# Antibody substitutions against the Corynebacterium SMI1-KNR4 cell-wall protein

Target: MINYEDFVGFDGSDFELGGLSPELLAEGFAFAPDWLPQDFKDFFLDYYSWTVNGTEILPPAPAVVWDNAQMHLFDNFREWYPDREDFYPIAKLNGASYLVFHRKSDGQVECGYYDFTDEAWYGGGPYESFEKWAYALLENKRD

Starting Fv, numbered sequentially along each chain: VH: QVQLQESGAEVMKPGASVKISCKATGYTITDSFMEWMKQRPGGGLEYIGEINPKYGYPYYNEKFKGKATFTADTSSNTAYMQLSSLTSEDSAVYYCARGPSLDNYWGQGTTLTVSS VL: DIELTQSPATLSVTPGDSVSLSCRASQSVFPLLHWYQQKSHEPPRLLIKYESTRGSGIPSRFSGSGSGTDFTLSINSVETEDFGMYFCGQEGQDLLTFGGGTKLEIK

Computed backbone of the complex, before any changes:
């Protein structure tokens, strides 16, 4: 499980402490692919959001009644890449690059930075899980 | 061949508005975001924002909200940026770029000079 | 907001020299840092994306490295066509910000 205390002193990381009720999470995730990893869903039991490396990681709507940038991102992604149902965009970067989950043909889910123009992973990925992606940020910073 | 052709240089008076065009050839503008950048004398680059031409949804850098307005005309395959209430601070070269700018398709630049 | 600080502001070299240009971010941006080249009267040209990956058609004498907040563009054996401005850029939150640039000029 990702612990915000492990990221103390990491410039560019800001956790919104708190968390969503299991009921609100279930409502939000009903609008997202059913294959999203459990560690990602569980993350929002402890945190409302996480801003890291200039990206904001949010749960799917309707966890908060707002014009949800994450659901606009997901809807736009589906229209831009309709044949890429094996991907879920966690956050949009510039252009065709995203922080993503990818469901492999064997059902395993990987996480990382992906560029849809290059069809390639960047930033040391893919990682086996959301948690492994998160802690890899700490390892890459040290060098 | 992907190309972005911007409209020509403009000389404007303070308080006026200007509309810069960016015509795409070699691809359909609804297939990508269109991004806009500002470069002042001295080389500094600033990201103004982007538009999703398929839906007409703009995103503006907060610094440029109220200054820049993006539109797109899919029938002419052309994106537009309007700059309003011009001041000397708006004198710069303006670039359009196909999103992501990481795929390296930029317009040739439009020089705007705002002088009294 | 993320600030990118490039150094040196100007680097004077002879063709054939090897050089390194520095970009420091005010907070971690790895791997979302890119390098652009701009020659006189031209738009910027992507050199390096995602810290270390060369853009399409970019010669192998250009390489990028770095971690967290400290990034380097290296040019091994500078050629005459390499003179111009070099910018780093980062793309957090769909908001591209740029460094102030390094001018590479002939000695």
């Amino acid at each position: 499980m990702i612990n915000y205390e492990d990221f103390v002193g990491f410039d560019g990381s800001d956790f919104e402490l708190g968390g969503l009720s299991p009921e609100l999470l279930a409502e939000g995730f009903a609008f997202a692919p059913d294959w999203l990893p459990q560690d990602f869903k569980d993350f929002f039991l402890d945190y409302y959001s996480w801003t890291v490396n200039g990206t904001e990681i949010l749960p799917p709507a309707p966890a908060v009644v707002w014009d949800n940038a994450q659901m606009h991102l997901f809807d736009n992604f589906r229209e831009w890449y309709p044949d890429r149902e094996d991907f879920y965009p966690i956050a949009k970067l510039n252009g065709a690059s995203y922080l993503v989950f990818h469901r492999k043909s064997d059902g395993q889910v990987e996480c990382g930075y992906y560029d849809f123009t290059d069809e390639a992973w960047y930033g040391g990925g893919p990682y086996e899980s959301f948690e492994k992606w998160a802690y890899a940020l700490l390892e890459n910073k040290r060098d | 061949q992907v190309q972005l052709q911007e409209s020509g240089a403009e000389v404007m008076k303070p308080g006026a508005s200007v509309k810069i065009s960016c015509k795409a050839t070699g691809y359909t503008i609804t297939d990508s975001f269109m991004e806009w950048m500002k470069q002042r004398p001295g080389g500094g680059l600033e990201y103004i924002g982007e538009i999703n031409p398929k839906y007409g949804y703009p995103y503006y850098n907060e610094k440029f909200k109220g200054k820049a307005t993006f539109t797109a005309d899919t029938s002419s395959n052309t994106a537009y940026m309007q700059l309003s209430s011009l001041t000397s601070e708006d004198s710069a070269v303006y670039y359009c770029a196909r999103g992501p700018s990481l795929d390296n398709y930029w317009g040739q630049g439009t020089t705007l000079t705002v002088s009294s | 907001d993320i600030e990118l600080t490039q150094s040196p502001a100007t680097l004077s070299v002879t063709p054939g020299d090897s050089v390194s240009l520095s970009c420091r971010a005010s907070q971690s941006v790895f791997p979302l840092l890119h390098w652009y080249q701009q020659k006189s009267h031209e738009p910027p040209r992507l050199l390096i994306k995602y810290e270390s990956t060369r853009g399409s058609g970019i010669p192998s004498r250009f390489s990028g490295s770095g971690s967290g907040t400290d990034f380097t563009l290296s040019i091994n054996s500078v050629e005459t066509e390499d003179f111009g401005m070099y910018f780093c850029g980062q793309e957090g939150q769909d908001l591209l910000t740029f460094g102030g640039g390094t001018k590479l000029e002939i000695k």

All structures and effects described here come from computation, and none was measured experimentally.

## Round 1: heavy-chain N52D, light-chain Q27R and Y50F

Together, these substitutions are expected to leave affinity essentially unchanged, so the starting design stays. Light-chain R27 forms salt bridges with target D11 and D14, and heavy-chain D52 still rests against target W80. Without its hydroxyl, light-chain F50 keeps its packing on target Y122 but loses the hydrogen bonds to S97 and D115. The gains and losses may cancel.

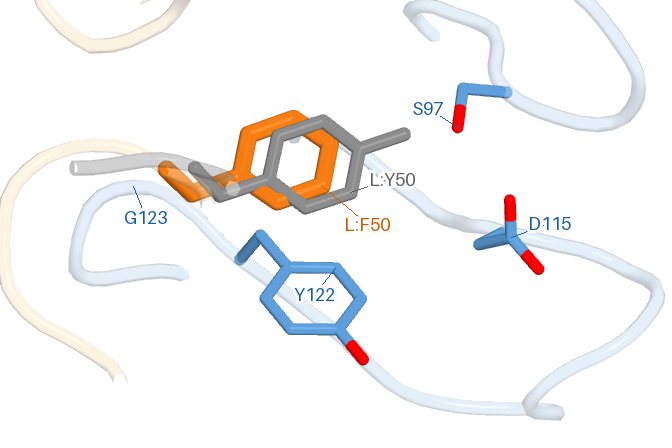
Light-chain Y50F near target S97, D115 and Y122, with the old side chain gray, the new one orange and the target blue. These views use one predicted model apiece and draw its polar contacts as dashes; a bond that most other predictions lack is treated as absent in the text.

## Round 2: heavy-chain K54Y, light-chain Q27L and Y50L

This combination is expected to reduce affinity sharply and is dropped. No reliable binding geometry emerges, so the cause is uncertain. Since phenylalanine was tolerated at light-chain 50, one possibility is that target Y122 needs a flat aromatic partner, which leucine cannot supply.

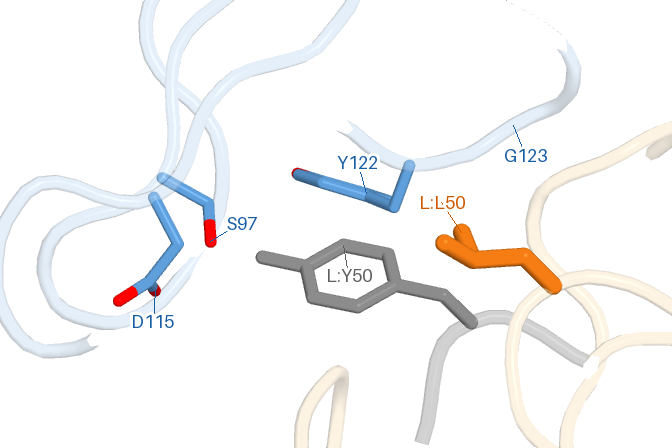
Light-chain Y50L near target S97, D115 and Y122.

## Round 3: heavy-chain T30Q, light-chain S28E, E91G and D94S

These substitutions are expected to enhance affinity greatly, and all enter the best design so far. Light-chain E28 gives up a hydrogen bond to target N53, but keeps its backbone bond with D11 and extends its packing from F10 to D11 and K141. Heavy-chain Q30, like the threonine before it, only grazes target W80.

In CDR-L3, G91 now bonds backbone to backbone with target N94, while S94 trades a salt bridge with target K92 for a hydrogen bond to its backbone. Shedding acidic side chains may help this loop settle against an acidic protein, though no substitution is tested alone.

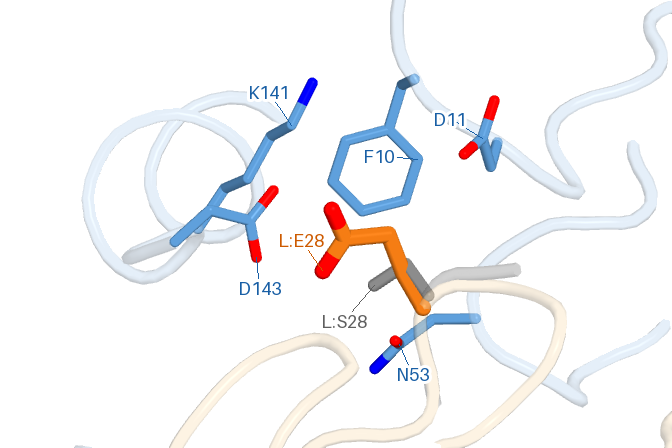
Light-chain S28E near target F10, D11, N53 and K141.

## Round 4: heavy-chain S32A, light-chain E28H and L32K

Affinity is expected to fall steeply with this set, which is discarded. The complex cannot be modelled with confidence. Light-chain L32 had packed against target L93 and Y113, where a long, charged lysine plausibly fits poorly, but losing the glutamate beside target K141 could also matter.

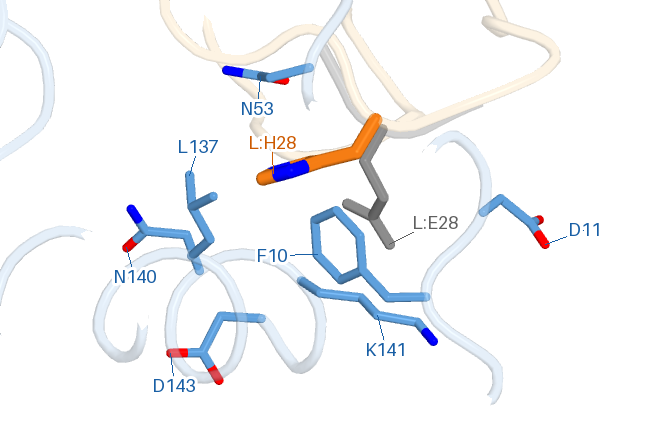
Light-chain E28H near target F10, D11 and K141.

## Round 5: heavy-chain Y55T, light-chain Q93N

The pair is expected to enhance affinity and is carried forward. Heavy-chain T55 loses the tyrosine's hydrogen bond to target E79 and only brushes that helix. Light-chain N93 packs less on target G54 but retains their backbone bond, and neighboring light-chain S94 gains a backbone-to-backbone bond with target K92. The shorter amide may let CDR-L3 align better with the target strand.

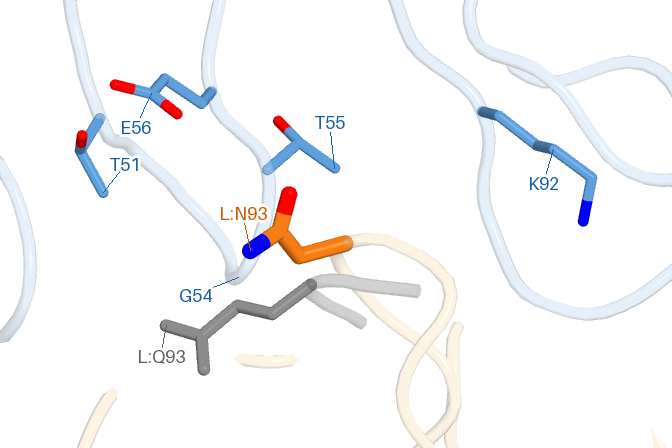
Light-chain Q93N near target G54, T55 and K92.

## Round 6: light-chain L32N and L96I

Little change in affinity is expected, and neither substitution is kept. Light-chain N32 holds on to target L93 but loses Y113, while I96 draws back from target N94. Light-chain N93 switches its backbone bond from target G54 to K92, and G91 and S94 lose their backbone-to-backbone bonds. The contacts do not explain why these losses cost so little.

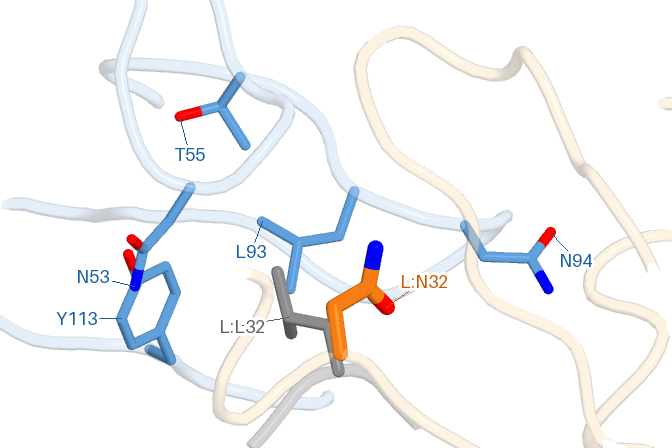
Light-chain L32N near target L93 and Y113.

## Round 7: heavy-chain D31F, F33I and K54L

These changes are expected to reduce affinity, so the best design so far stands. Heavy-chain I33 still meets target W80 but no longer reaches K92, whose aliphatic stem suits a broad ring. Heavy-chain L54 cannot make the lysine's hydrogen bond to the target E79 backbone, and F31 finds no stable partner. Added hydrophobicity appears to offer nothing in return.

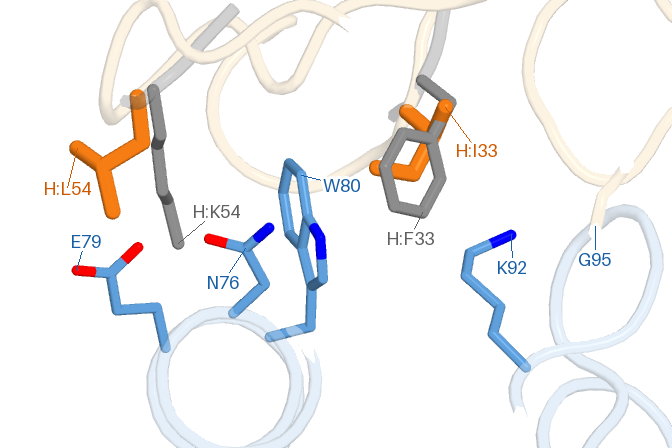
Heavy-chain F33I and K54L near target E79, W80 and K92.

## Round 8: heavy-chain L102Q, light-chain G55A and L95N

An enhancement in affinity is expected, and all of these are adopted. None of the original residues held a consistent contact. Heavy-chain Q102 now packs against target T117 and light-chain N95 lightly touches target N94, while light-chain A55 remains out of contact. Amides probably suit these polar surroundings better than leucines.

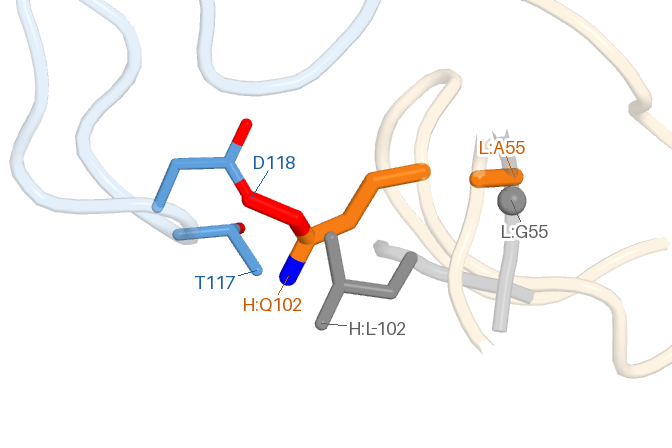
Heavy-chain L102Q and light-chain G55A, with target T117 and D118.

## Round 9: light-chain F30L, S94K and N95D

This set is expected to reduce affinity markedly and is rejected. Light-chain L30 preserves the contacts with target N53 and N140, and D95 moves toward target G54. Light-chain K94 gains a salt bridge with target E56 but loses the backbone bond with K92. Light-chain E28 also loses its backbone bond with target D11, and heavy-chain Q102 leaves target T117. The new ion pair seems a poor exchange for these contacts.

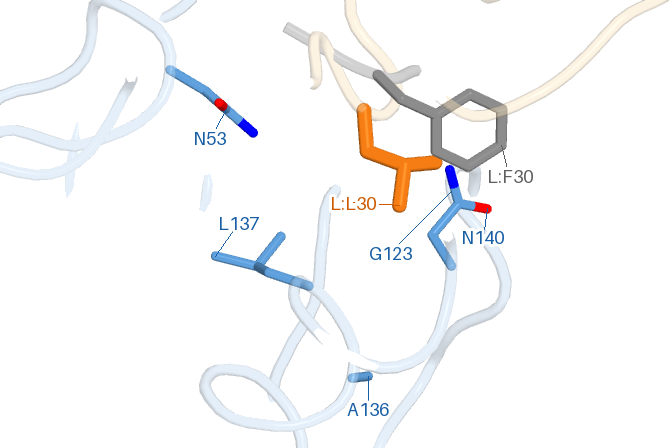
Light-chain F30L near target N53, G123 and N140.

## Round 10: heavy-chain Q30T, T55G and S101T

Together these are expected to enhance affinity, giving a new best design so far. Heavy-chain T101 packs on and hydrogen-bonds to target N94, which serine only skimmed; its methyl group may steady the hydroxyl. Heavy-chain G55 swaps packing on target E79 for a backbone hydrogen bond to W80, while the restored T30 makes no lasting contact. Heavy-chain F33 and Q102 also reach target A96, with Q102 extending to D115.

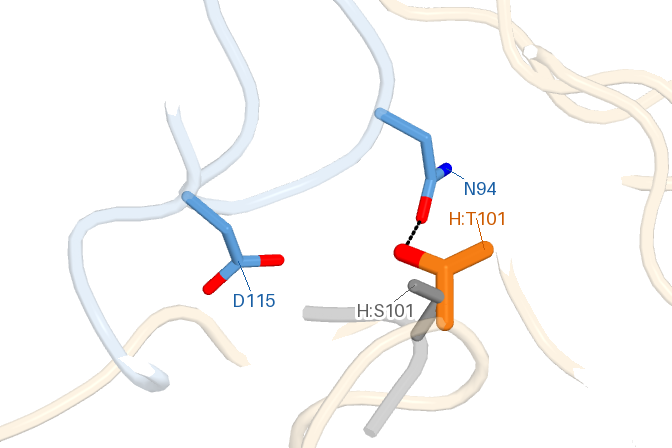
Heavy-chain S101T near target N94 and D115.

## Round 11: heavy-chain E50I, P100F and Q102L

Here the substitutions are expected to reduce affinity, and none is retained. Heavy-chain I50 packs on target W80 and G95 but forfeits the salt bridge with K92 and the hydrogen bond to the G95 backbone. Heavy-chain L102 keeps only target T117, losing hydrogen bonds to D115 and the N94 backbone, and F100 gains no foothold. Nonpolar packing apparently cannot replace this polar network.

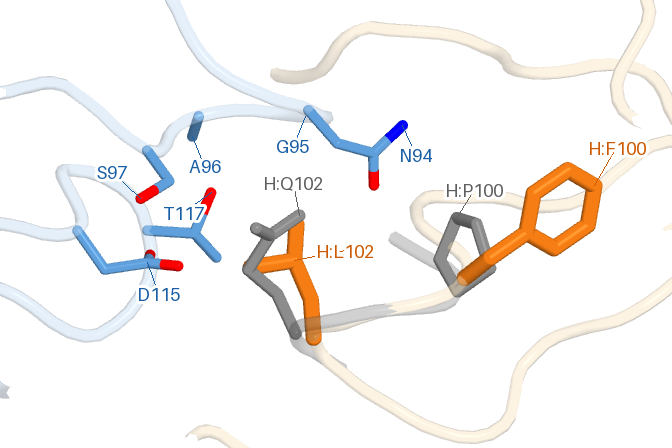
Heavy-chain Q102L and P100F near target N94, A96, D115 and T117.

## Round 12: heavy-chain E50Q, light-chain F30I and P31I

A large reduction in affinity is expected, so these are set aside. Uncharged heavy-chain Q50 scarcely reaches target K92, again breaking the salt bridge. Light-chain I30 loses its backbone bond to target N53 and its packing on N140, while I31 keeps target Y113 but not G123. Adjacent β-branched residues may distort CDR-L1.

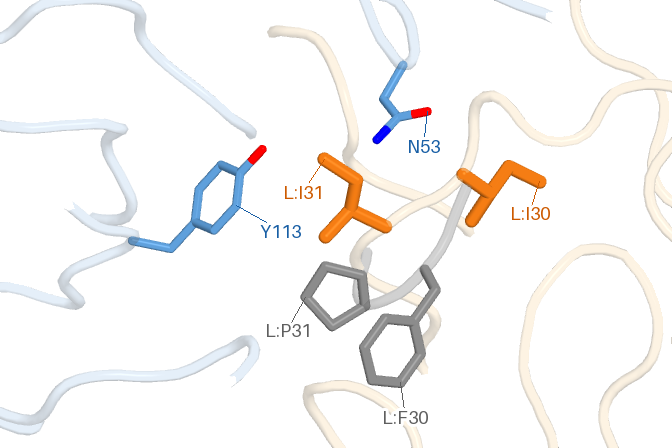
Light-chain F30I and P31I near target N53 and Y113, with the old binder laid onto the new pose.

## Round 13: light-chain V29H and L96S

The pair is expected to reduce affinity substantially and is not kept. Light-chain H29 packs on target F10, whereas valine only brushed N53, and S96 stays marginal to target N94. The antibody shifts, breaking the hydrogen bonds from heavy-chain E35 to target N94 and heavy-chain G55 to target W80. The original hydrophobic residues may support the loops from within.

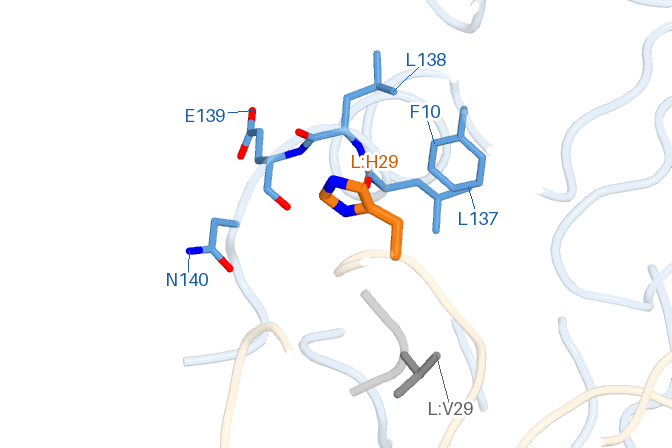
Light-chain V29H near target F10 and N140, with the old binder laid onto the new pose.

## Round 14: heavy-chain D103Y, light-chain L32F

Affinity is expected to drop considerably, and both substitutions are discarded. Heavy-chain Y103 loses the aspartate's contact with target T117. Light-chain F32 still packs on target L93 and Y113, yet heavy-chain E35 and Y47 lose their hydrogen bonds to target N94. Extra bulk may be levering the interface apart.

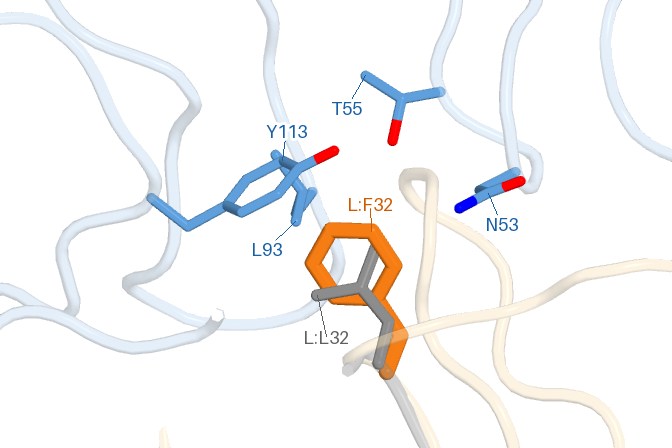
Light-chain L32F near target L93 and Y113.

## The resulting design

The best design overall comes from round 10 and is expected to have much higher affinity than the start, with a confidently modelled interface. It carries heavy-chain Y55G, S101T and L102Q, and light-chain S28E, G55A, E91G, Q93N, D94S and L95N.

Its sequence: VH: QVQLQESGAEVMKPGASVKISCKATGYTITDSFMEWMKQRPGGGLEYIGEINPKGGYPYYNEKFKGKATFTADTSSNTAYMQLSSLTSEDSAVYYCARGPTQDNYWGQGTTLTVSS VL: DIELTQSPATLSVTPGDSVSLSCRASQEVFPLLHWYQQKSHEPPRLLIKYESTRASGIPSRFSGSGSGTDFTLSINSVETEDFGMYFCGQGGNSNLTFGGGTKLEIK

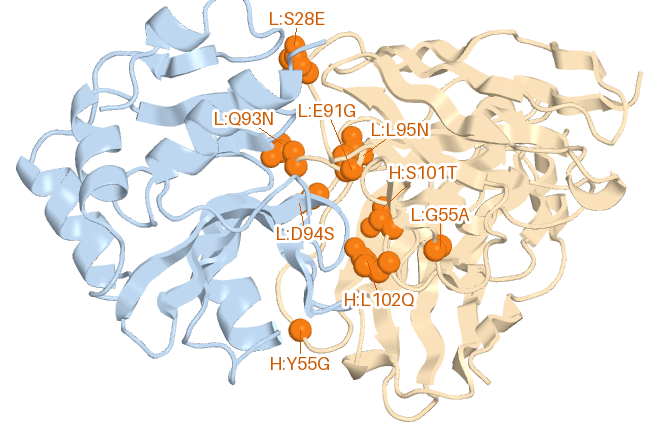
The final complex, with the target pale blue, the antibody pale orange and side chains that differ from the start as orange spheres.

## What the target wants from a binder

Substitutions were always tested in groups, so preferences at single positions are inferences. The predictions favor a polar network around target K92 to A96: heavy-chain E50 for the K92 salt bridge, and heavy-chain E35, Y47, T101 and Q102 for hydrogen bonds to N94. Small, uncharged residues at light-chain 93 to 95 suit backbone bonding with target G54, K92 and N94.

Around this center, they favor heavy-chain F33 and G55 at target W80, an aromatic light-chain 50 against target Y122, and a side chain no larger than leucine at light-chain 32 beside target L93 and Y113. Light-chain E28, F30 and P31 hold the edge formed by target D11, N53, G123 and N140.

The predictions disfavor neutralizing heavy-chain E50, making heavy-chain 54 or 102 hydrophobic, and adding bulk at light-chain 29 or heavy-chain 103. A new salt bridge offers no assurance of higher predicted affinity, particularly when it displaces backbone hydrogen bonds.